The target was a protein from Halieaceae annotated as thiol-disulfide isomerase and thioredoxin, possibly a single domain of it.

Target sequence: MAQPILYSTPACHLCELAEGLLLEAARATVPGLVWRVVDISGDDALFERYGERIPVLCFASGAELDWPFTGEELHRALRREGLCQGPG

Starting antibody Fv (heavy chain H: and light chain L:, each numbered sequentially): VH: EVQLVESGGGLVQPGGSLRLSCAASGYLSDYDAINWVRQAPGKGLEWMGWILVAHGRTIYADSVKGRFTFSLDTSKSTAYLQMNSLRAEDTAVYYCARARYPDNLEYWGQGTLVTVSS VL: DIQMTQSPSSLSASVGDRVTITCKASQNIDNLLAWYQQKPGKAPKALIYSADTLQSGVPYRFSGSGSGTDFTLTISSLQPEDFATYYCQQPPGGKITFGQGTKVEIK

Computed backbone of the complex, before any changes:
Amino acid sequence: MAQPILYSTPACHLCELAEGLLLEAARATVPGLVWRVVDISGDDALFERYGERIPVLCFASGAELDWPFTGEELHRALRREGLCQGPG
Amino acid sequence: EVQLVESGGGLVQPGGSLRLSCAASGYLSDYDAINWVRQAPGKGLEWMGWILVAHGRTIYADSVKGRFTFSLDTSKSTAYLQMNSLRAEDTAVYYCARARYPDNLEYWGQGTLVTVSS
Amino acid sequence: DIQMTQSPSSLSASVGDRVTITCKASQNIDNLLAWYQQKPGKAPKALIYSADTLQSGVPYRFSGSGSGTDFTLTISSLQPEDFATYYCQQPPGGKITFGQGTKVEIK
Repeated sequence: MAQPILYSTPACHLCELAEGLLLEAARATVPGLVWRVVDISGDDALFERYGERIPVLCFASGAELDWPFTGEELHRALRREGLCQGPG
Repeated sequence: EVQLVESGGGLVQPGGSLRLSCAASGYLSDYDAINWVRQAPGKGLEWMGWILVAHGRTIYADSVKGRFTFSLDTSKSTAYLQMNSLRAEDTAVYYCARARYPDNLEYWGQGTLVTVSS
Repeated sequence: DIQMTQSPSSLSASVGDRVTITCKASQNIDNLLAWYQQKPGKAPKALIYSADTLQSGVPYRFSGSGSGTDFTLTISSLQPEDFATYYCQQPPGGKITFGQGTKVEIK
């Protein structure tokens, strides 16, 4: 089962904030939530697509959630993608 | 402690080119980005873009995209700003600034003046 | 892109006054806002990050507050060295935006 991907770079503080929301969700509202963090700086296609947009959360469905987003918006996106009910 | 020093500013005619340097006193790591910020006389700060040390990735502000190019020489801990097709409105003090966790521009150079005048 | 609007654009104050500067973001940026001080002929100096955390070496008369879209920089008792222009900045990610600045002048 493909995990959500958080596209990021090493120098991106907004990406740390987005991951902070994911950590809060995993702790409080969606226990067992897992995701991957992908550094786009080493990949030409990823940087072209996401470099001006990071952080971007990409779900297995292909749906994307761009920053800024709130914890509520994140939770709604996680529910919509079927991630709120499962083992992690 | 990191120090940044800009150099290469001066007087140039419209349509001309100029290359600025930003020398860092310490080594630049993959977690660093060098930002370029300019300030026209009597005006506010205008962010121009950054270059990420990891793989030399660049993002440009729309106002300079296509005319300005950032580059790095990591062996010299130096960032470069190549400016082409200069216009009078590019007259400004040009700063480099090193981004650091937690995402502020903590280290700034003293700036170098570029004057574009016929 | 996120727009950052500062107010006022300038103000006059006396030494000892309490000074308040506001910055409004066009979108929620959580607590990620930085403040900078710039004196004439000098590079900007970082004052505050994460809306309310003082940079090392910054006097406690400076404070920041706010979250979401509305942010405030306060100088509790203005000193002669505080006459400068102040800028807010939304954090780096893809792109950075500065406010247009607030000039604090001697009354």

All structures and binding effects described here were computed, and only experiments could confirm them.

## Mutant 1

The first edits were D to Q at position H:30, H to Y at position H:55 and K to S at position L:95. The mutant ranked lower than the starting design, which remained the template. Neither had a reliable pose, so contacts could not explain the difference.

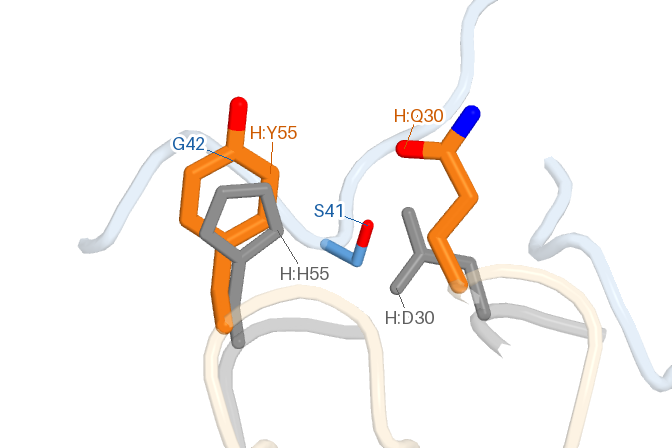
The H:30 and H:55 edits near target S41 and G42, with old side chains gray, new ones orange and target residues blue. Only one of the repeated predictions is pictured each time, with dashes for its possible hydrogen bonds; the text goes by what most predictions agree on, which may be fewer bonds.

## Mutant 2

R to S at position H:57, Q to S at position L:27 and L to P at position L:32 together ranked lower. These edits in CDR-H2 and CDR-L1 left the binding mode uncertain.

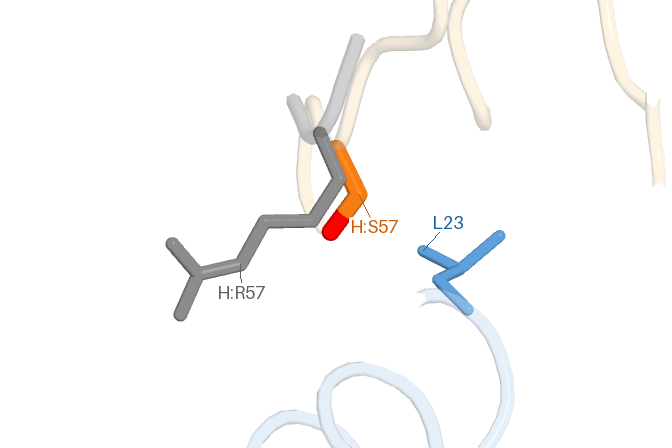
The H:57 edit near target L23, with the old binder laid onto the new pose.

## Mutant 3

With T to W at position H:58, the design ranked lower. The bulky ring in CDR-H2 brought no dependable placement on the target.

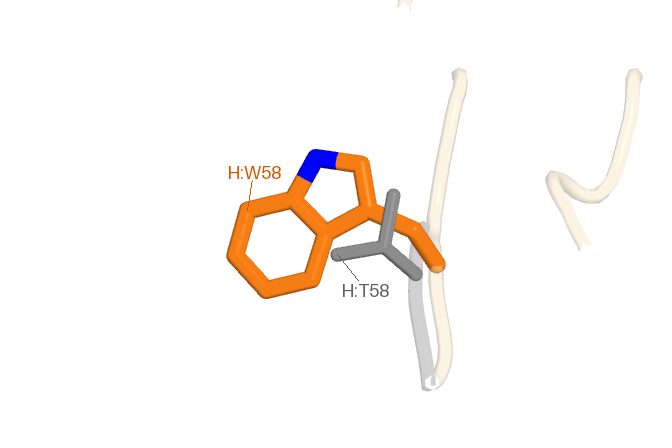
The H:58 edit, with no target residue close enough to be drawn.

## Mutant 4

This mutant combined I to N at position H:59 with D to W at position L:30 and L to W at position L:32. It ranked lower, and despite the added aromatic surface in CDR-L1, its pose was unresolved.

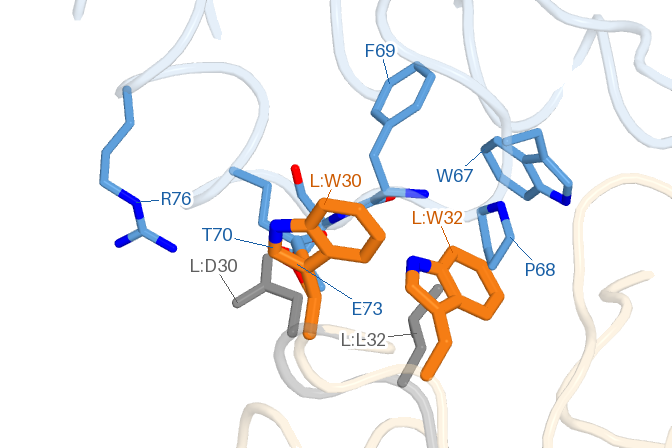
The L:30 and L:32 edits near target W67, P68 and F69, with the old binder laid onto the new pose.

## Mutant 5

L to F at position H:52, T to G at position H:58 and G to D at position L:93 ranked lower as a set. No trustworthy contacts emerged, and the starting design stayed the template.

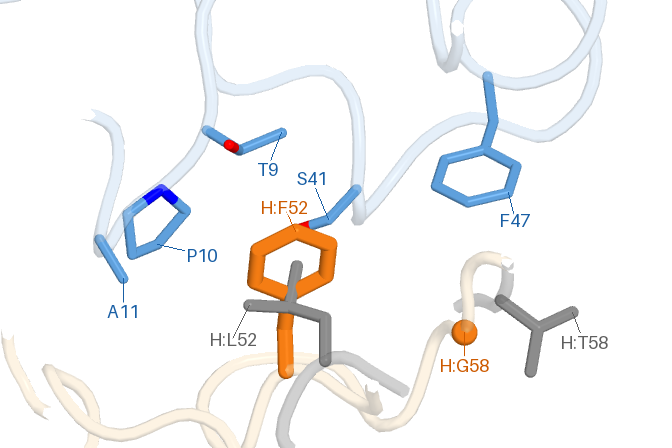
The H:52 and H:58 edits near target T9, P10, A11, S41 and F47.

## Mutant 6

After Y to P at position H:101, P to L at position H:102 and G to T at position L:93, the modelled interface improved greatly. This mutant became the template.

A defined pose appeared. In CDR-H3, H:P101 lay against target loop residues A11 and C12 and formed a backbone-to-backbone hydrogen bond with target H13, in the adjoining helix. H:L102 nestled among target C12, L14 and I54, while L:T93 in CDR-L3 met target W67. Proline plausibly steadied the backbone, and leucine suited the nonpolar patch, but no edit's share was isolated.

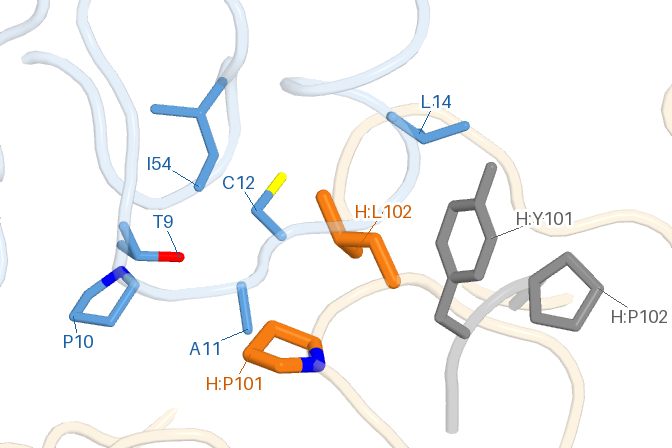
The H:101 and H:102 edits near target A11, C12, L14 and I54, with the old binder laid onto the new pose.

## Mutant 7

Y to K at position H:31 made the modelled interaction much weaker, and the edit was dropped. The CDR-H1 tyrosine had rested on target P10 and A11; with lysine, the whole pose became uncertain. This template may have relied on the ring, a natural partner for proline.

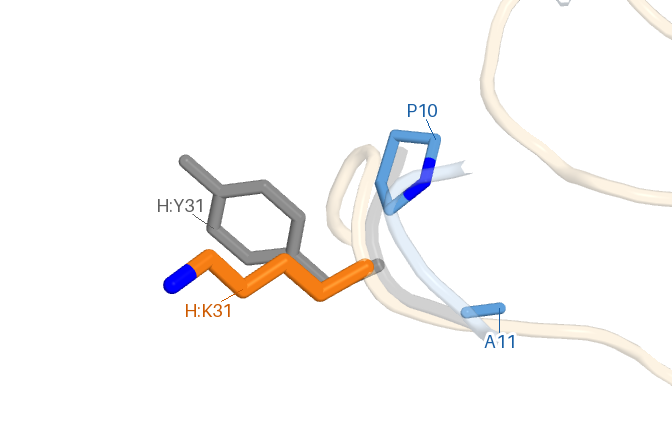
Lysine replacing tyrosine at H:31, beside target P10 and A11.

## Mutant 8

The edits L to N at position H:52, R to I at position H:100 and L to W at position H:102 ranked far lower and were discarded.

In the template, H:L52 touched target T9 and H:L102 covered the nonpolar patch. H:R100 hydrogen-bonded to the backbone of target A11, lay along H13 and formed a salt bridge with E16. The mutant had no reliable pose. Isoleucine could not supply arginine's polar bonds, and tryptophan may have been too large, but these effects could not be separated.

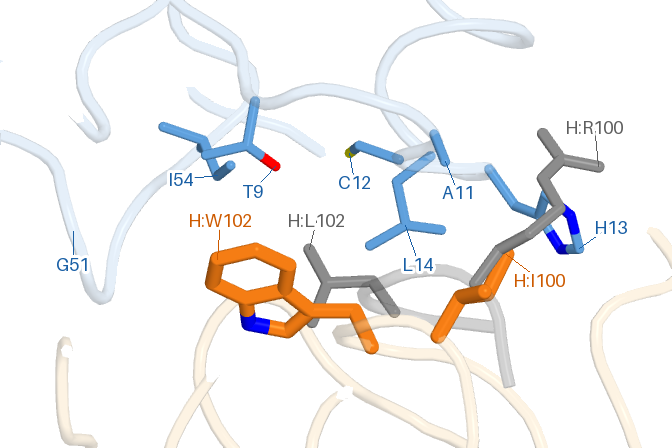
The H:100 and H:102 edits near target A11, C12, H13, L14 and I54.

## Mutant 9

L to A at position L:32 was expected to reduce affinity sharply, so leucine stayed. It had pressed against target L14 and W67, whereas alanine only grazed L14 and L17.

Elsewhere, H:W50 gained contact with target F47 and L:P91 with L14, but H:R57 lost its packing against D44, and H:P101 against A11 and C12. The leucine probably both filled nonpolar space and helped seat the heavy chain.

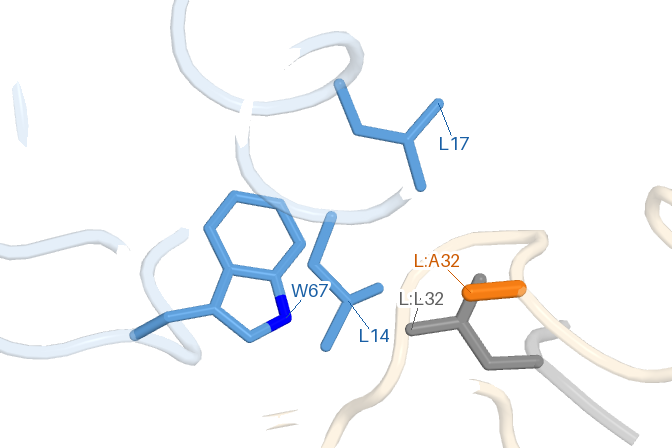
Alanine replacing leucine at L:32, near target L14, L17 and W67.

## Mutant 10

With D to N at position H:30, Y to I at position H:31 and R to E at position H:57, the modelled interface deteriorated severely. The template was kept.

H:D30 had only brushed target P10, but H:R57 had hydrogen-bonded to the S41 backbone, lain against S41, D44 and F47, and formed a salt bridge with D44. The mutant's placement was uncertain. Glutamate would be expected to repel target D44, although the lost H:31 ring may also have mattered.

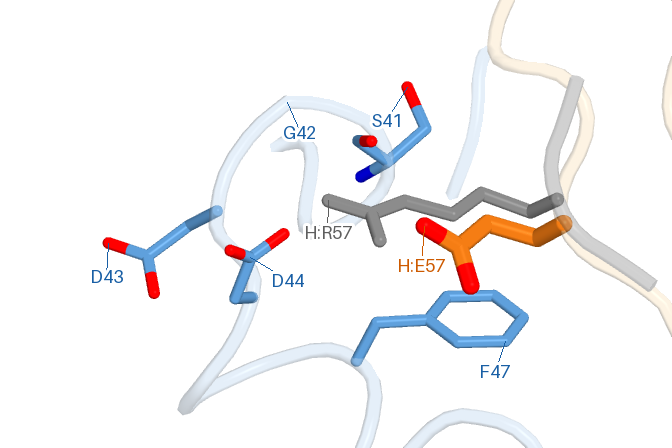
The H:57 edit near target S41, D44 and F47, with the mutant laid onto the earlier design's pose.

## Mutant 11

R to Y at position H:100, alone, ranked far lower and was not retained. The defined pose disappeared. Tyrosine offered bulk and a hydroxyl but no charge to pair with target E16, suggesting that size could not substitute for arginine's chemistry.

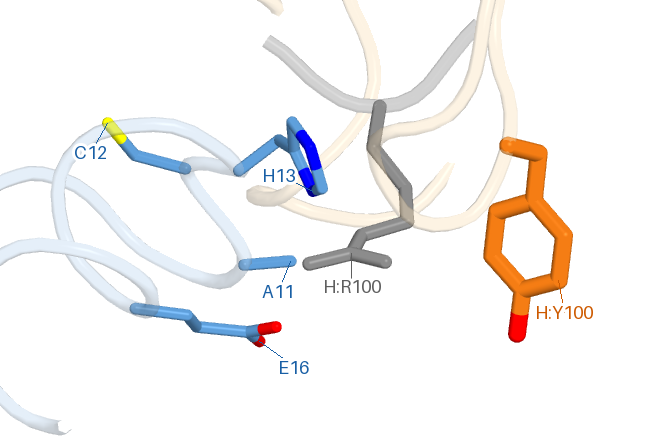
Tyrosine at H:100 near target A11, H13 and E16, with the mutant laid onto the earlier design's pose.

## Mutant 12

The modelled interaction became much weaker with Y to L at position H:31, and tyrosine stayed. Leucine kept the contact with target A11 but lost P10, while L:L32 gained L17. Hydrophobicity alone apparently could not replace the ring in this template, though the small contact changes did not fully explain so large a drop.

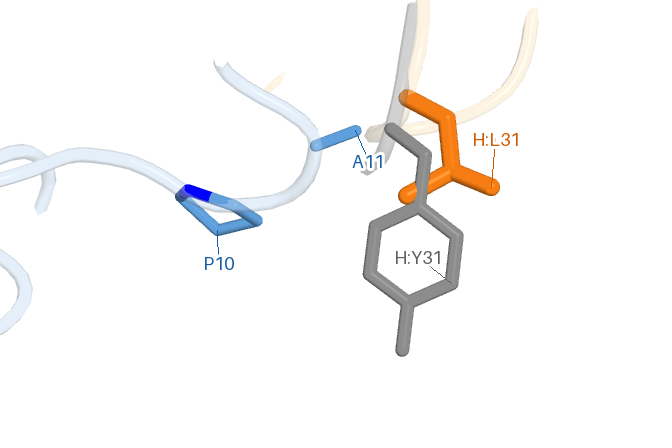
Leucine replacing tyrosine at H:31, beside target P10 and A11.

## Mutant 13

N to Y at position H:104, P to L at position L:92 and G to T at position L:94 were together expected to enhance affinity. All three entered the template.

L:P92 had only skimmed target L14; L:L92 lay against P68 and hydrogen-bonded through its backbone to W67. Unlike proline, leucine has a backbone NH, which may have helped. L:G94 had bonded backbone to backbone with target E52; L:T94 bonded to that backbone through its side chain and added packing. L:L32 gained target L17, and L:T93 lost W67. Neither residue at H:104 made steady contact, so CDR-L3 was the likelier, though unproven, source of the gain.

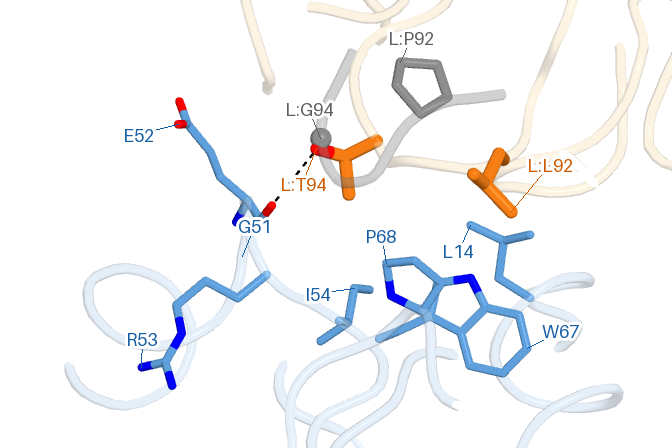
The L:92 and L:94 edits near target L14, E52, W67 and P68.

## Mutant 14

On R to P at position H:100, the modelled interface deteriorated greatly, and arginine was kept. Proline made only glancing contact with target A11, losing the hydrogen bond there, the H13 contact and the E16 salt bridge. As with isoleucine and tyrosine, the missing long, charged side chain was a likely cause.

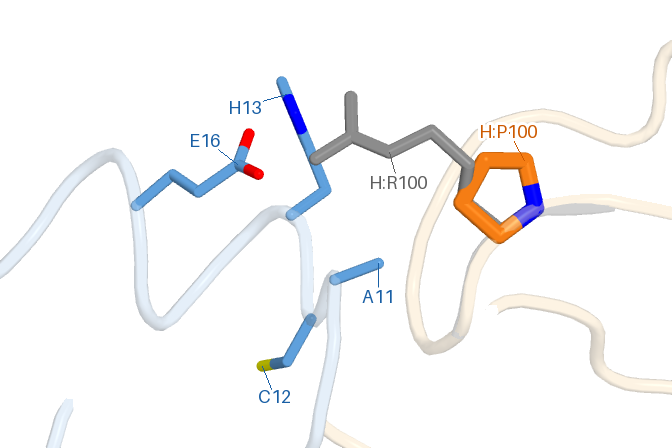
Proline replacing arginine at H:100, near target A11, H13 and E16.

## Mutant 15

Y to K at position H:31, now on the template from mutant 13, ranked higher and was carried forward. Lysine touched target A11 but not P10, and L:K95 lost its salt bridge with target E52, so the contacts did not explain the gain.

The same edit had ranked far lower in mutant 7. The intervening edits perhaps secured the pose enough to make the ring dispensable.

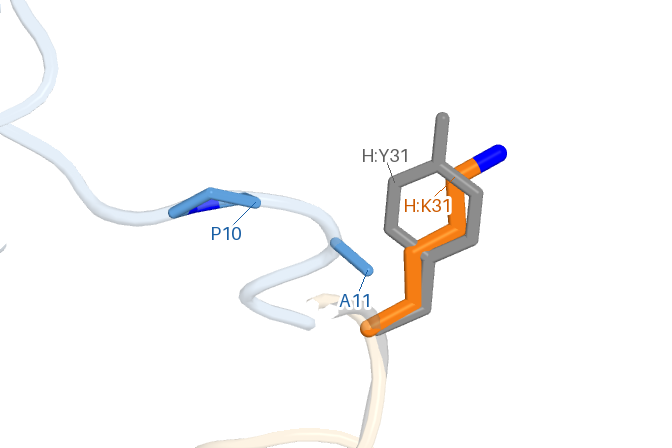
The tyrosine-to-lysine edit at H:31, beside target P10 and A11.

## Mutant 16

D to Y at position H:30 left the modelled interaction essentially unchanged, and the template stood. Aspartate had only brushed target P10, whereas tyrosine lay against it and hydrogen-bonded to D39. Added contacts here brought no evident net benefit.

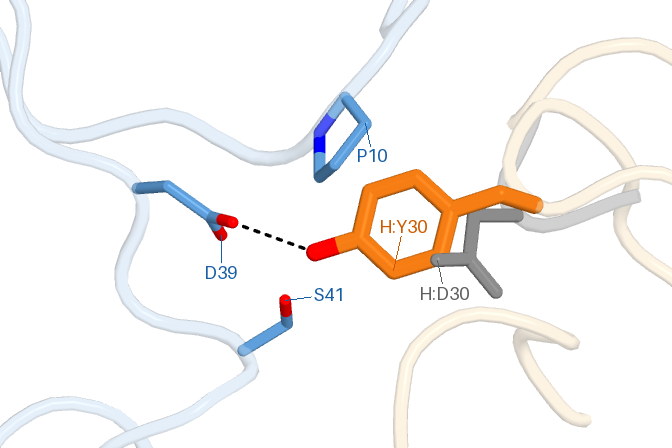
Tyrosine replacing aspartate at H:30, near target P10, D39 and S41.

## Mutant 17

With I to L at position H:59, the modelled interaction grew stronger, and the edit was kept. Isoleucine had touched target F47 and E52, leucine only E52. However, H:H55 gained a hydrogen bond to target S41, and the salt bridge from L:K95 to E52 returned. Moving the side chain's branch point may have let the surrounding loops settle better.

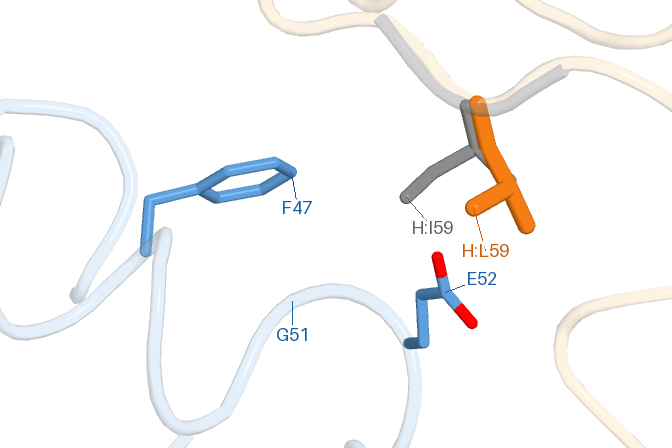
Leucine replacing isoleucine at H:59, near target F47, G51 and E52.

## The final design and the target's preferences

Mutant 17 was the best design overall, ranking far above the start with a confidently predicted interface. It carried the edits of mutants 6, 13, 15 and 17.

Final sequence: VH: EVQLVESGGGLVQPGGSLRLSCAASGYLSDKDAINWVRQAPGKGLEWMGWILVAHGRTLYADSVKGRFTFSLDTSKSTAYLQMNSLRAEDTAVYYCARARPLDYLEYWGQGTLVTVSS VL: DIQMTQSPSSLSASVGDRVTITCKASQNIDNLLAWYQQKPGKAPKALIYSADTLQSGVPYRFSGSGSGTDFTLTISSLQPEDFATYYCQQPLTTKITFGQGTKVEIK

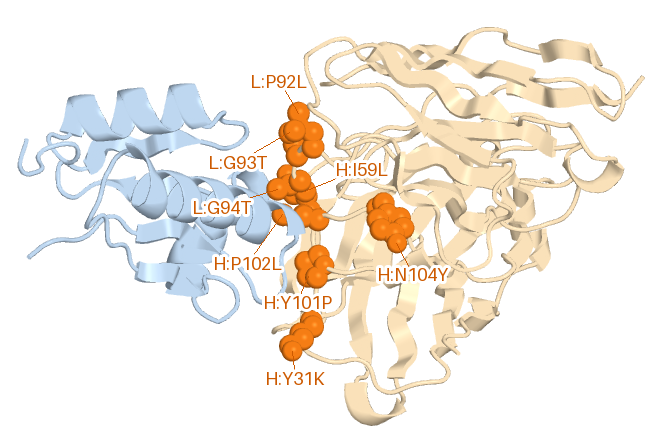
The final complex, with the target pale blue, the binder pale orange and side chains that differ from the start as orange spheres.

The predictions favored a CDR-H3 fitted to the target stretch from A11 to E16: arginine at H:100 to reach E16, proline at H:101 against A11 and C12, and leucine at H:102 on C12, L14 and I54. Nearby, L:32 needed more nonpolar bulk than alanine offered.

Around this core, the favored design paired H:R57 with target D44 and L:K95 with E52, and set H:W50 against F47 and H:L59 against E52. L:L92 and L:T94 added hydrogen bonds to target W67 and the E52 backbone. Most of these were not tested singly.

The predictions argued against replacing H:R100 or trimming L:L32 and, less directly, against an acidic residue at H:57 or tryptophan at H:102. A ring at H:30 offered no advantage, and the choice between tyrosine and lysine at H:31 depended on the rest of the binder.